Interviewer: Let's begin with a serine. Enzymes of the SGNH hydrolase family use one as their catalytic nucleophile, and here it lies inside the patch that a small designed protein is meant to cover. The target is an SGNH/GDSL hydrolase family protein from Rhodococcus, and the binder is a 64-residue minibinder.
Target sequence: MLFIGDSFTEGYGAADKRTQGFVPRLAALRGWDDVRIDGIGLTGFLRPGYIEEAQNTYLQRLKRLHKSGDFAPNLIVFQGGLNDSRYGSLQLTVAVRDTLNTAKELWPGAQLLLIGPITFQTSLAPVNAAYKRGALIADVPFIDANTQPIIPQEENVRLTIEDRWHPNDAGHQLVANTLSDRINALLRETP
Starting binder: MEKLKKKFYELAKEMNVNLSESEMERMFDMVKEQFPDYDDLSEDQYRKAFKALYKKVKLGEPIF
Where does that serine sit relative to the binder?

Designer: It is the target's Ser7, and the binder's C-terminal tail reaches it. Ile63 and Phe64 both make backbone hydrogen bonds to Ser7, while Phe64's ring lies against the target's Leu82, Trp165 and His166. The binder's second and third helices cover a neighbouring patch around the target's Tyr50, with Ile40, Leu42 and Glu53 close by. Structures and outcomes alike are computed here; no assay stands behind any of them.

Interviewer: I am working through a panel of designs and would appreciate your view. The first trial changes two tail residues together, Pro62Met and Phe64Leu. Do they make the binder stick better to the target?

Designer: No, the pair is predicted to make binding far worse, so the starting design stays as the reference. Pro62 touches the target's Asp163 and Trp165, and Phe64 has the contacts I just described. With both replaced, the model finds no placement it trusts. Losing the aromatic ring may matter, but the trial cannot say which mutation does the damage.

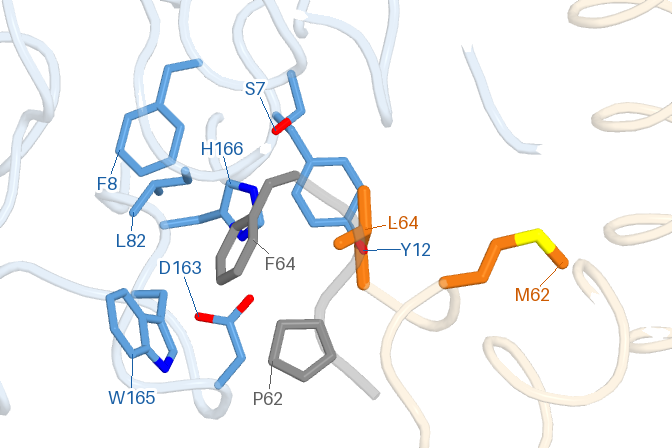
Pro62Met and Phe64Leu laid onto the earlier design's pose, with the old side chains in gray, the new ones in orange and target residues including Ser7, Leu82, Asp163, Trp165 and His166 in blue. Here and below, any dashes link polar atoms that lie close in one sampled model; a bond that most other predictions lack is treated as absent in the text.

Interviewer: Staying with the tail, does Phe64Glu on its own weaken binding?

Designer: Yes, and by a large margin in the predictions. The reference is unchanged. Phe64 offers an aromatic ring to Leu82, Trp165 and His166 of the target; glutamate offers a negative charge, and no reliable pose emerges. My inference is that a charged side chain is a poor replacement on such a largely nonpolar, aromatic surface.

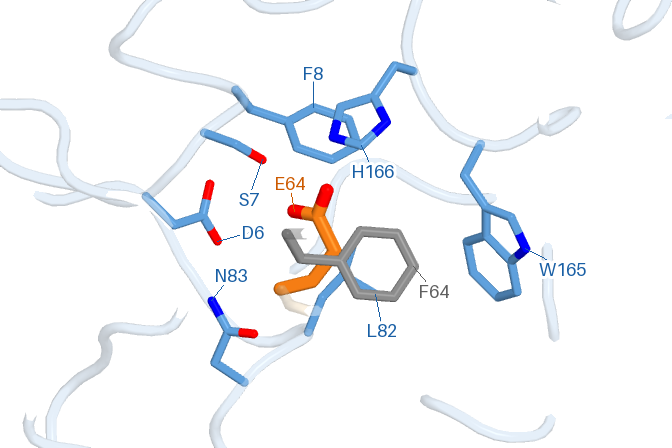
Phe64Glu laid onto the earlier design's pose, near the target's Ser7, Leu82, Asn83, Trp165 and His166.

Interviewer: Now the second helix. Binder Glu33 sits near the target's Glu10. Can Glu33Arg be regarded as beneficial for engagement of the target?

Designer: No, it is predicted to be detrimental, though less drastically than the tail mutations. The reference stands. On charge alone the result is surprising: Glu33 places like charge near Glu10, and arginine would replace it with an opposite one. The model cannot settle the arginine variant against the target, so the contacts leave this result unexplained.

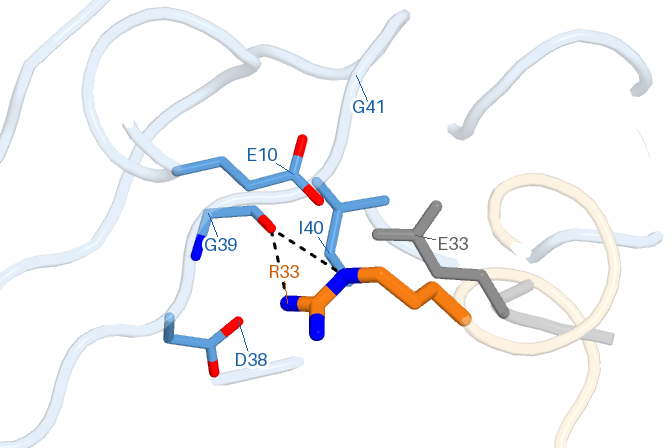
Glu33Arg in the binder's second helix, near the target's Glu10, Ile40 and Gly41.

Interviewer: On the third helix, does Gln45Met make the binder stick better?

Designer: Yes, it is predicted to improve binding, and the Met45 design becomes the reference. Gln45 rests against the target's Glu53. Met45 keeps that contact and adds one with the target's Ile51. A nonpolar side chain probably suits Ile51 better than a polar amide does.

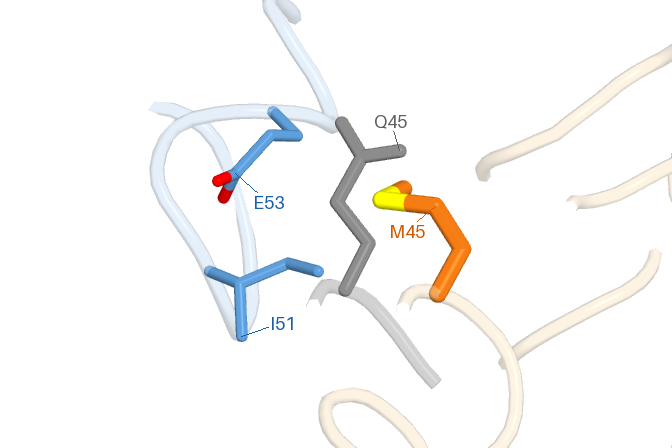
Gln45Met in the binder's third helix, beside the target's Ile51 and Glu53.

Interviewer: With glutamate at target position 53, a positive charge might look natural. Does Met45Arg weaken binding?

Designer: Yes, severely, according to the predictions, so Met45 stays in the reference. Met45 touches Ile51 and Glu53, whereas the arginine variant has no dependable pose. The opposite charge near Glu53 evidently isn't enough in the model. Giving up the nonpolar side chain is a plausible reason.

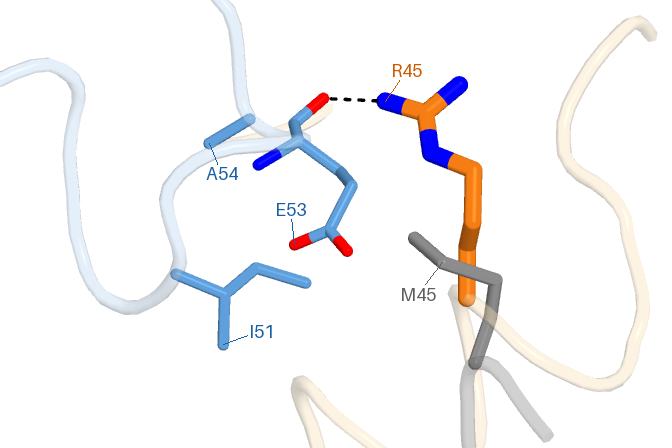
Met45Arg in the binder's third helix, near the target's Ile51, Glu53 and Ala54.

Interviewer: The next trial combines Glu33Gln in the second helix with Leu53Lys in the third. Can the pair be regarded as beneficial?

Designer: No, it is predicted to be strongly detrimental, and the reference does not move. In the Met45 design, Glu33 touches the target's Ile40 and its side chain hydrogen-bonds to the backbone of Gly41, despite the nearby like charge of Glu10. Leu53 lies against Tyr50. Neither replacement has a trustworthy placement. Putting a charge where leucine meets Tyr50 may hurt, but the two mutations are not separated.

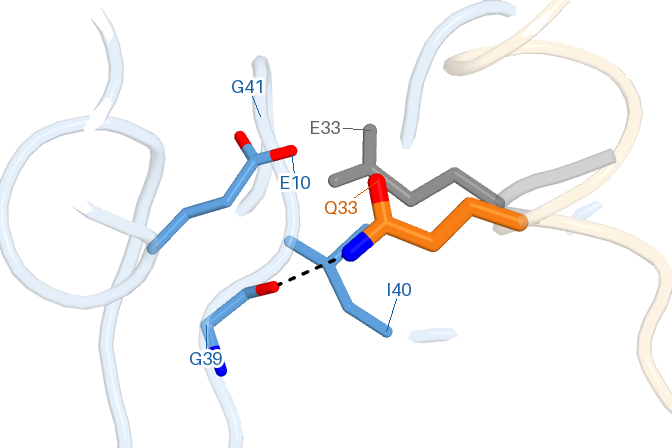
Glu33Gln, one of the trial's two mutations, near the target's Glu10, Ile40 and Gly41.

Interviewer: Back to the tail, with a side chain that stays nonpolar: does Phe64Val make the binder stick better?

Designer: No, the prediction is much worse binding, and Phe64 remains in the reference. Valine is nonpolar but much smaller than phenylalanine, and it has no ring to set against Leu82, Trp165 and His166. The modelled pose is no longer reliable. Too little side chain to cover that surface is the likeliest reading.

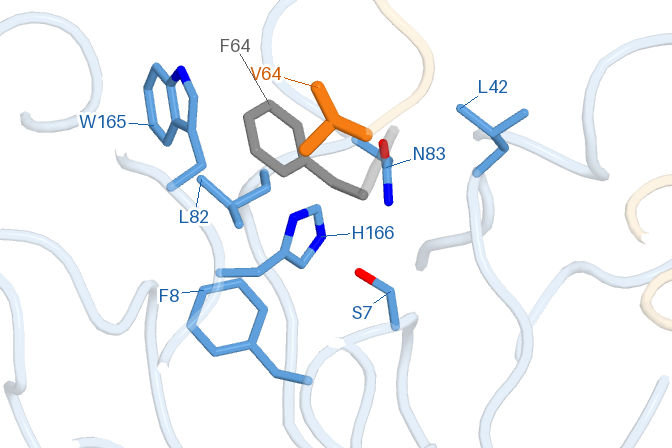
Phe64Val in the binder's tail, near the target's Ser7, Leu82, Asn83, Trp165 and His166.

Interviewer: Binder Ala49, in the third helix, faces Tyr50. Does Ala49Ser weaken binding?

Designer: No, it is predicted to strengthen it, and by a large step. The reference now carries Ser49 as well as Met45. Ala49 only touches Tyr50; Ser49 keeps that contact and adds a hydrogen bond to the same residue. The neighbouring Ala52 loses its own contact with Tyr50, a cost the new bond appears to outweigh.

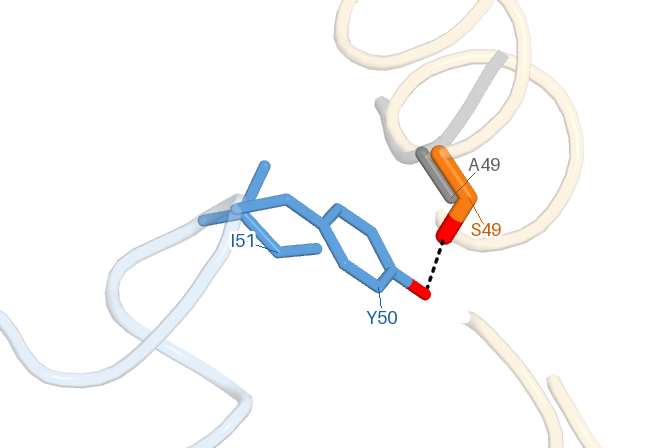
Ala49Ser in the binder's third helix, beside the target's Tyr50 and Ile51.

Interviewer: Ile63 is next to last in the tail. Can Ile63His be regarded as beneficial?

Designer: No, it is predicted to be inconsequential, so the reference is kept. The backbone hydrogen bonds from position 63 to Ser7 and His166 survive. His63 still touches Leu42 and also reaches Tyr12 and Gly41. Elsewhere, Met30 loses Leu42, Val31 loses Tyr50 and Pro62 loses Trp165. Gains and losses seem to cancel.

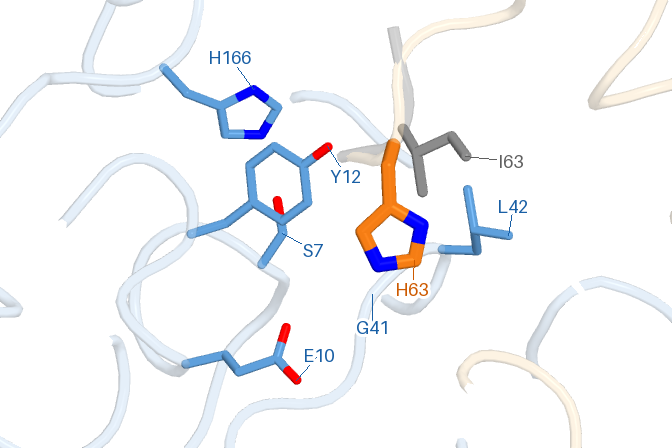
Ile63His in the binder's tail, near the target's Ser7, Tyr12, Gly41, Leu42 and His166.

Interviewer: And a more conservative swap there: does Ile63Val make the binder stick better?

Designer: No, predicted binding stays roughly where it was, and so does the reference. Valine is slightly smaller, yet it keeps the contact with Leu42 and both backbone hydrogen bonds. Only Met30's contact with Leu42 disappears. The backbone bonds don't depend on which side chain is present, which may be why this position is forgiving.

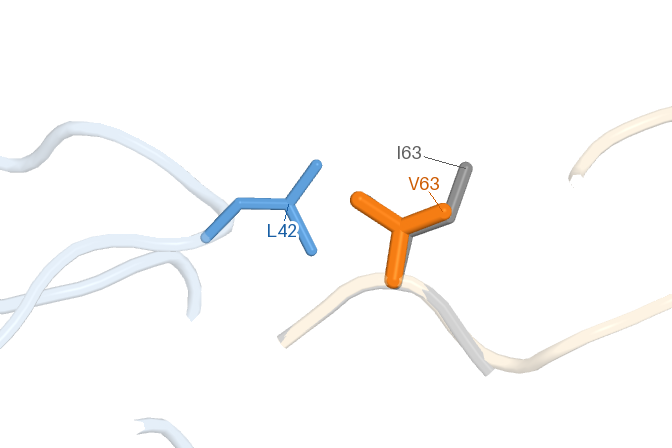
Ile63Val in the binder's tail, beside the target's Leu42.

Interviewer: If a ring is useful at position 64, a larger one is worth asking about. Does Phe64Trp weaken binding?

Designer: Yes, the model has it far weaker, and the reference keeps Phe64. Trp64 still lies against Leu82, Trp165 and His166, but the backbone hydrogen bonds to Ser7 and Asn83 are gone. Val31, Pro62 and Ile63 also lose contacts, with Tyr50, Trp165 and Leu42 respectively. The bulkier side chain probably fits only by disturbing the tail.

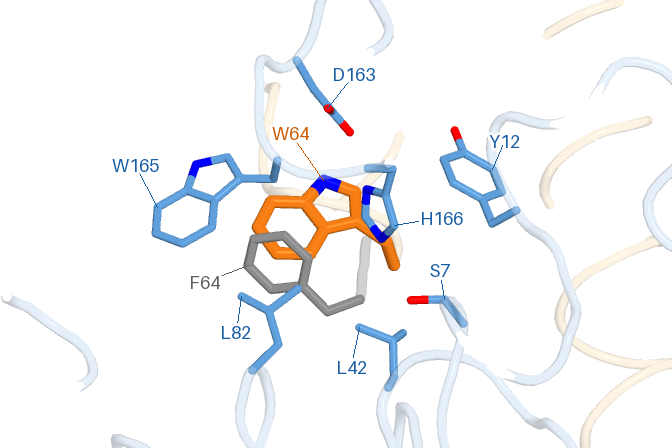
Phe64Trp in the binder's tail, near the target's Ser7, Leu82, Asp163, Trp165 and His166.

Interviewer: Another pair: Glu33Lys together with Ile63Val. Can it be regarded as beneficial?

Designer: No, the pair is predicted to be inconsequential, and the reference holds. Lys33 turns the like-charge approach to Glu10 into a salt bridge and touches Ile40. Val63 behaves as it does alone, again with Met30 losing Leu42. Since Ile63Val by itself is also neutral, the lysine seems to add little, perhaps because the new salt bridge is worth little overall.

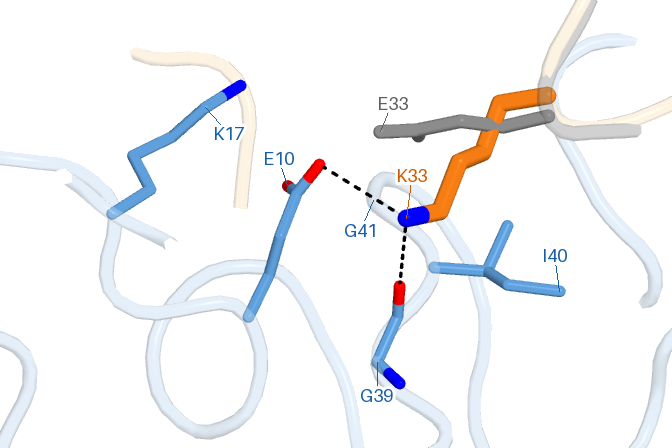
Glu33Lys, one of the trial's two mutations, near the target's Glu10, Ile40 and Gly41.

Interviewer: Val31 is in the second helix, against Tyr50. Does Val31Ile make the binder stick better?

Designer: No, it is predicted to make binding far worse, so Val31 stays. The mutation adds just one carbon, yet Ile31 has only a marginal contact with Tyr50, and Gln34 loses its contacts with Ile40 and Gly49. There may be no room for the extra bulk, though the contacts lost look modest for so large a drop.

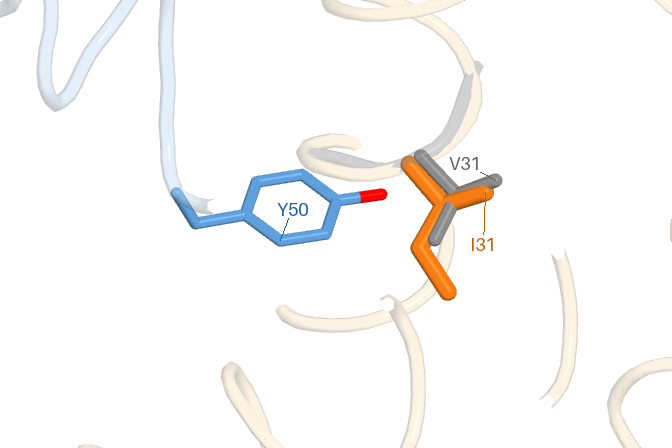
Val31Ile in the binder's second helix, beside the target's Tyr50.

Interviewer: Leu53 approaches the same tyrosine from the third helix. Does Leu53Phe weaken binding?

Designer: Yes, greatly, in the predictions, and the reference retains Leu53. Leucine lies against Tyr50, but the phenylalanine holds no lasting contact with the target. Ala52 picks up Tyr50, while Gln34 loses Gly49. An aromatic partner for a tyrosine sounds attractive; here the larger ring probably doesn't fit the space leucine occupies.

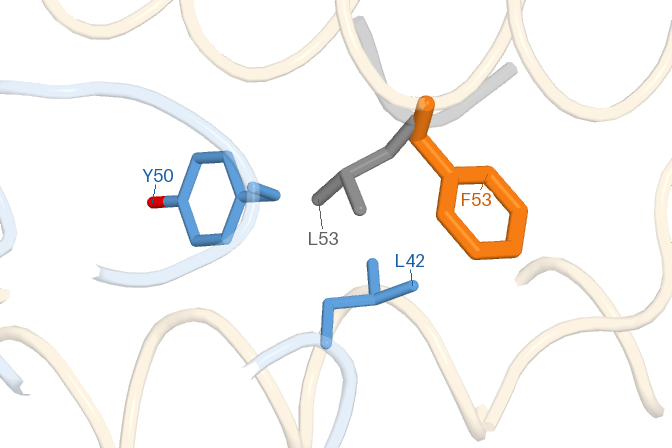
Leu53Phe in the binder's third helix, near the target's Leu42 and Tyr50.

Interviewer: Now Glu33Lys with Phe64Leu. Can these two be regarded as beneficial?

Designer: No, they are predicted to make no real difference, and the reference stays put. Lys33 again forms a salt bridge with Glu10. Leu64 keeps the backbone hydrogen bonds to Ser7 and Asn83 and the contacts with Leu82 and Trp165, losing only His166. Leucine may be just large enough to stand in for the ring, although a benefit from Lys33 could be hiding a cost.

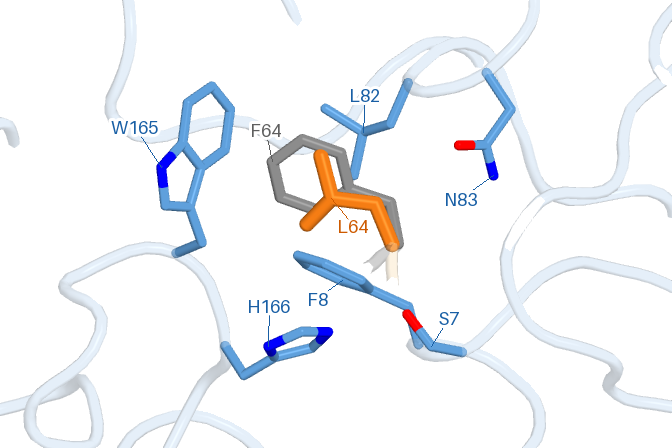
Phe64Leu, one of the trial's two mutations, near the target's Ser7, Leu82, Asn83, Trp165 and His166.

Interviewer: Gln34 is a polar residue in the middle of the second helix's contacts. Does Gln34Ile make the binder stick better?

Designer: No, the predicted effect is much worse binding, and Gln34 remains. Its side chain hydrogen-bonds to the backbone of Gly41 and Tyr50, and it also touches Ile40, Gly49 and Tyr50. Isoleucine's side chain cannot form hydrogen bonds, and the model has no confident placement for the variant. Losing those polar links is the likely reason.

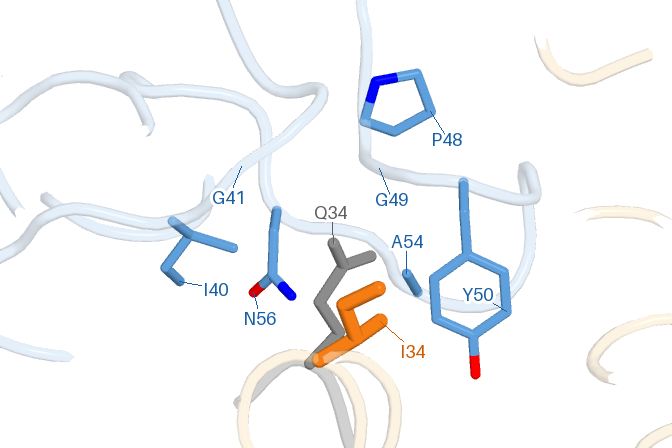
Gln34Ile laid onto the earlier design's pose, near the target's Ile40, Gly41, Gly49, Tyr50 and Asn56.

Interviewer: One more pair, both in the third helix: Met45Val and Lys56Ile. Do they weaken binding?

Designer: No, together they are predicted to strengthen it, and the pair enters the reference. Val45 keeps Glu53 but gives up Ile51, which Lys48 now touches. Lys56 sits near the target's Arg47 and Arg86, like charges, and touches Leu42; Ile56 has only faint contact with Leu42 and Tyr50. Met30 and Val31 lose their contacts with Leu42 and Tyr50. Relief from the repulsion between positive charges could explain the gain, but the trial doesn't isolate either mutation.

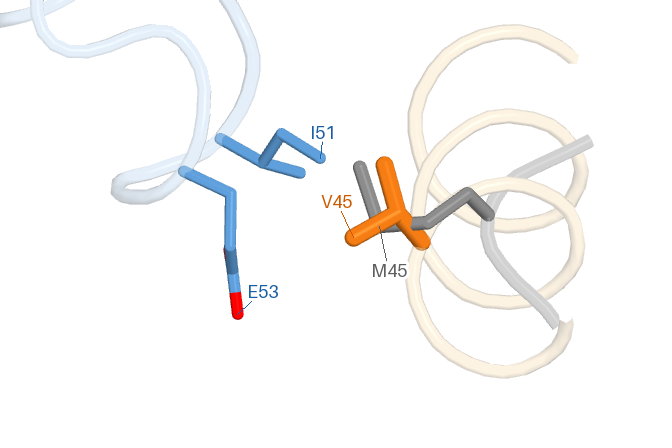
Met45Val, one of the trial's two mutations, beside the target's Ile51 and Glu53.

Interviewer: Which design is the overall best, then?

Designer: This last reference, which carries Gln45Val, Ala49Ser and Lys56Ile relative to the start. It is predicted to bind far better than the starting design, with a confidently modelled interface.
Final design: MEKLKKKFYELAKEMNVNLSESEMERMFDMVKEQFPDYDDLSEDVYRKSFKALYKIVKLGEPIF

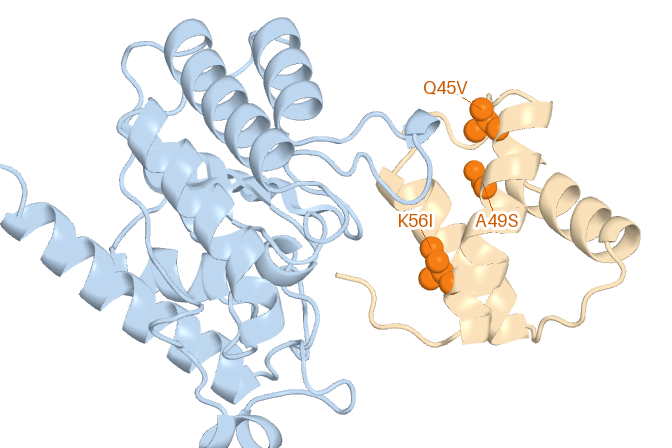
The whole final complex, with the target in pale blue, the binder in pale orange and the side chains that differ from the start as orange spheres.

Interviewer: What does this target want from a binder?

Designer: The predictions favor two anchors. At the tail, position 64 needs a side chain that covers Leu82 and Trp165 while the backbone keeps its hydrogen bonds to Ser7 and Asn83. Phenylalanine does this best on the evidence; leucine is tolerated in one pair but not in another. Glutamate, valine and tryptophan are all to be avoided. Position 63 is relaxed, accepting isoleucine, valine or histidine.

Around Tyr50, the fit is tight. Serine at 49 pairs contact with a hydrogen bond and gives the clearest single gain. Valine at 31 and leucine at 53 should not grow bulkier. Position 34 needs glutamine's hydrogen bonds to the target's backbone, not a purely nonpolar replacement.

At 45, nonpolar side chains are favored and arginine is not, even with Glu53 nearby. At 56, avoiding a positive charge near Arg47 and Arg86 looks sensible, but that rests on a paired trial. Position 33 warns against trusting charge alone: arginine is predicted to hurt, while lysine appears only in neutral pairs, despite its salt bridge with Glu10.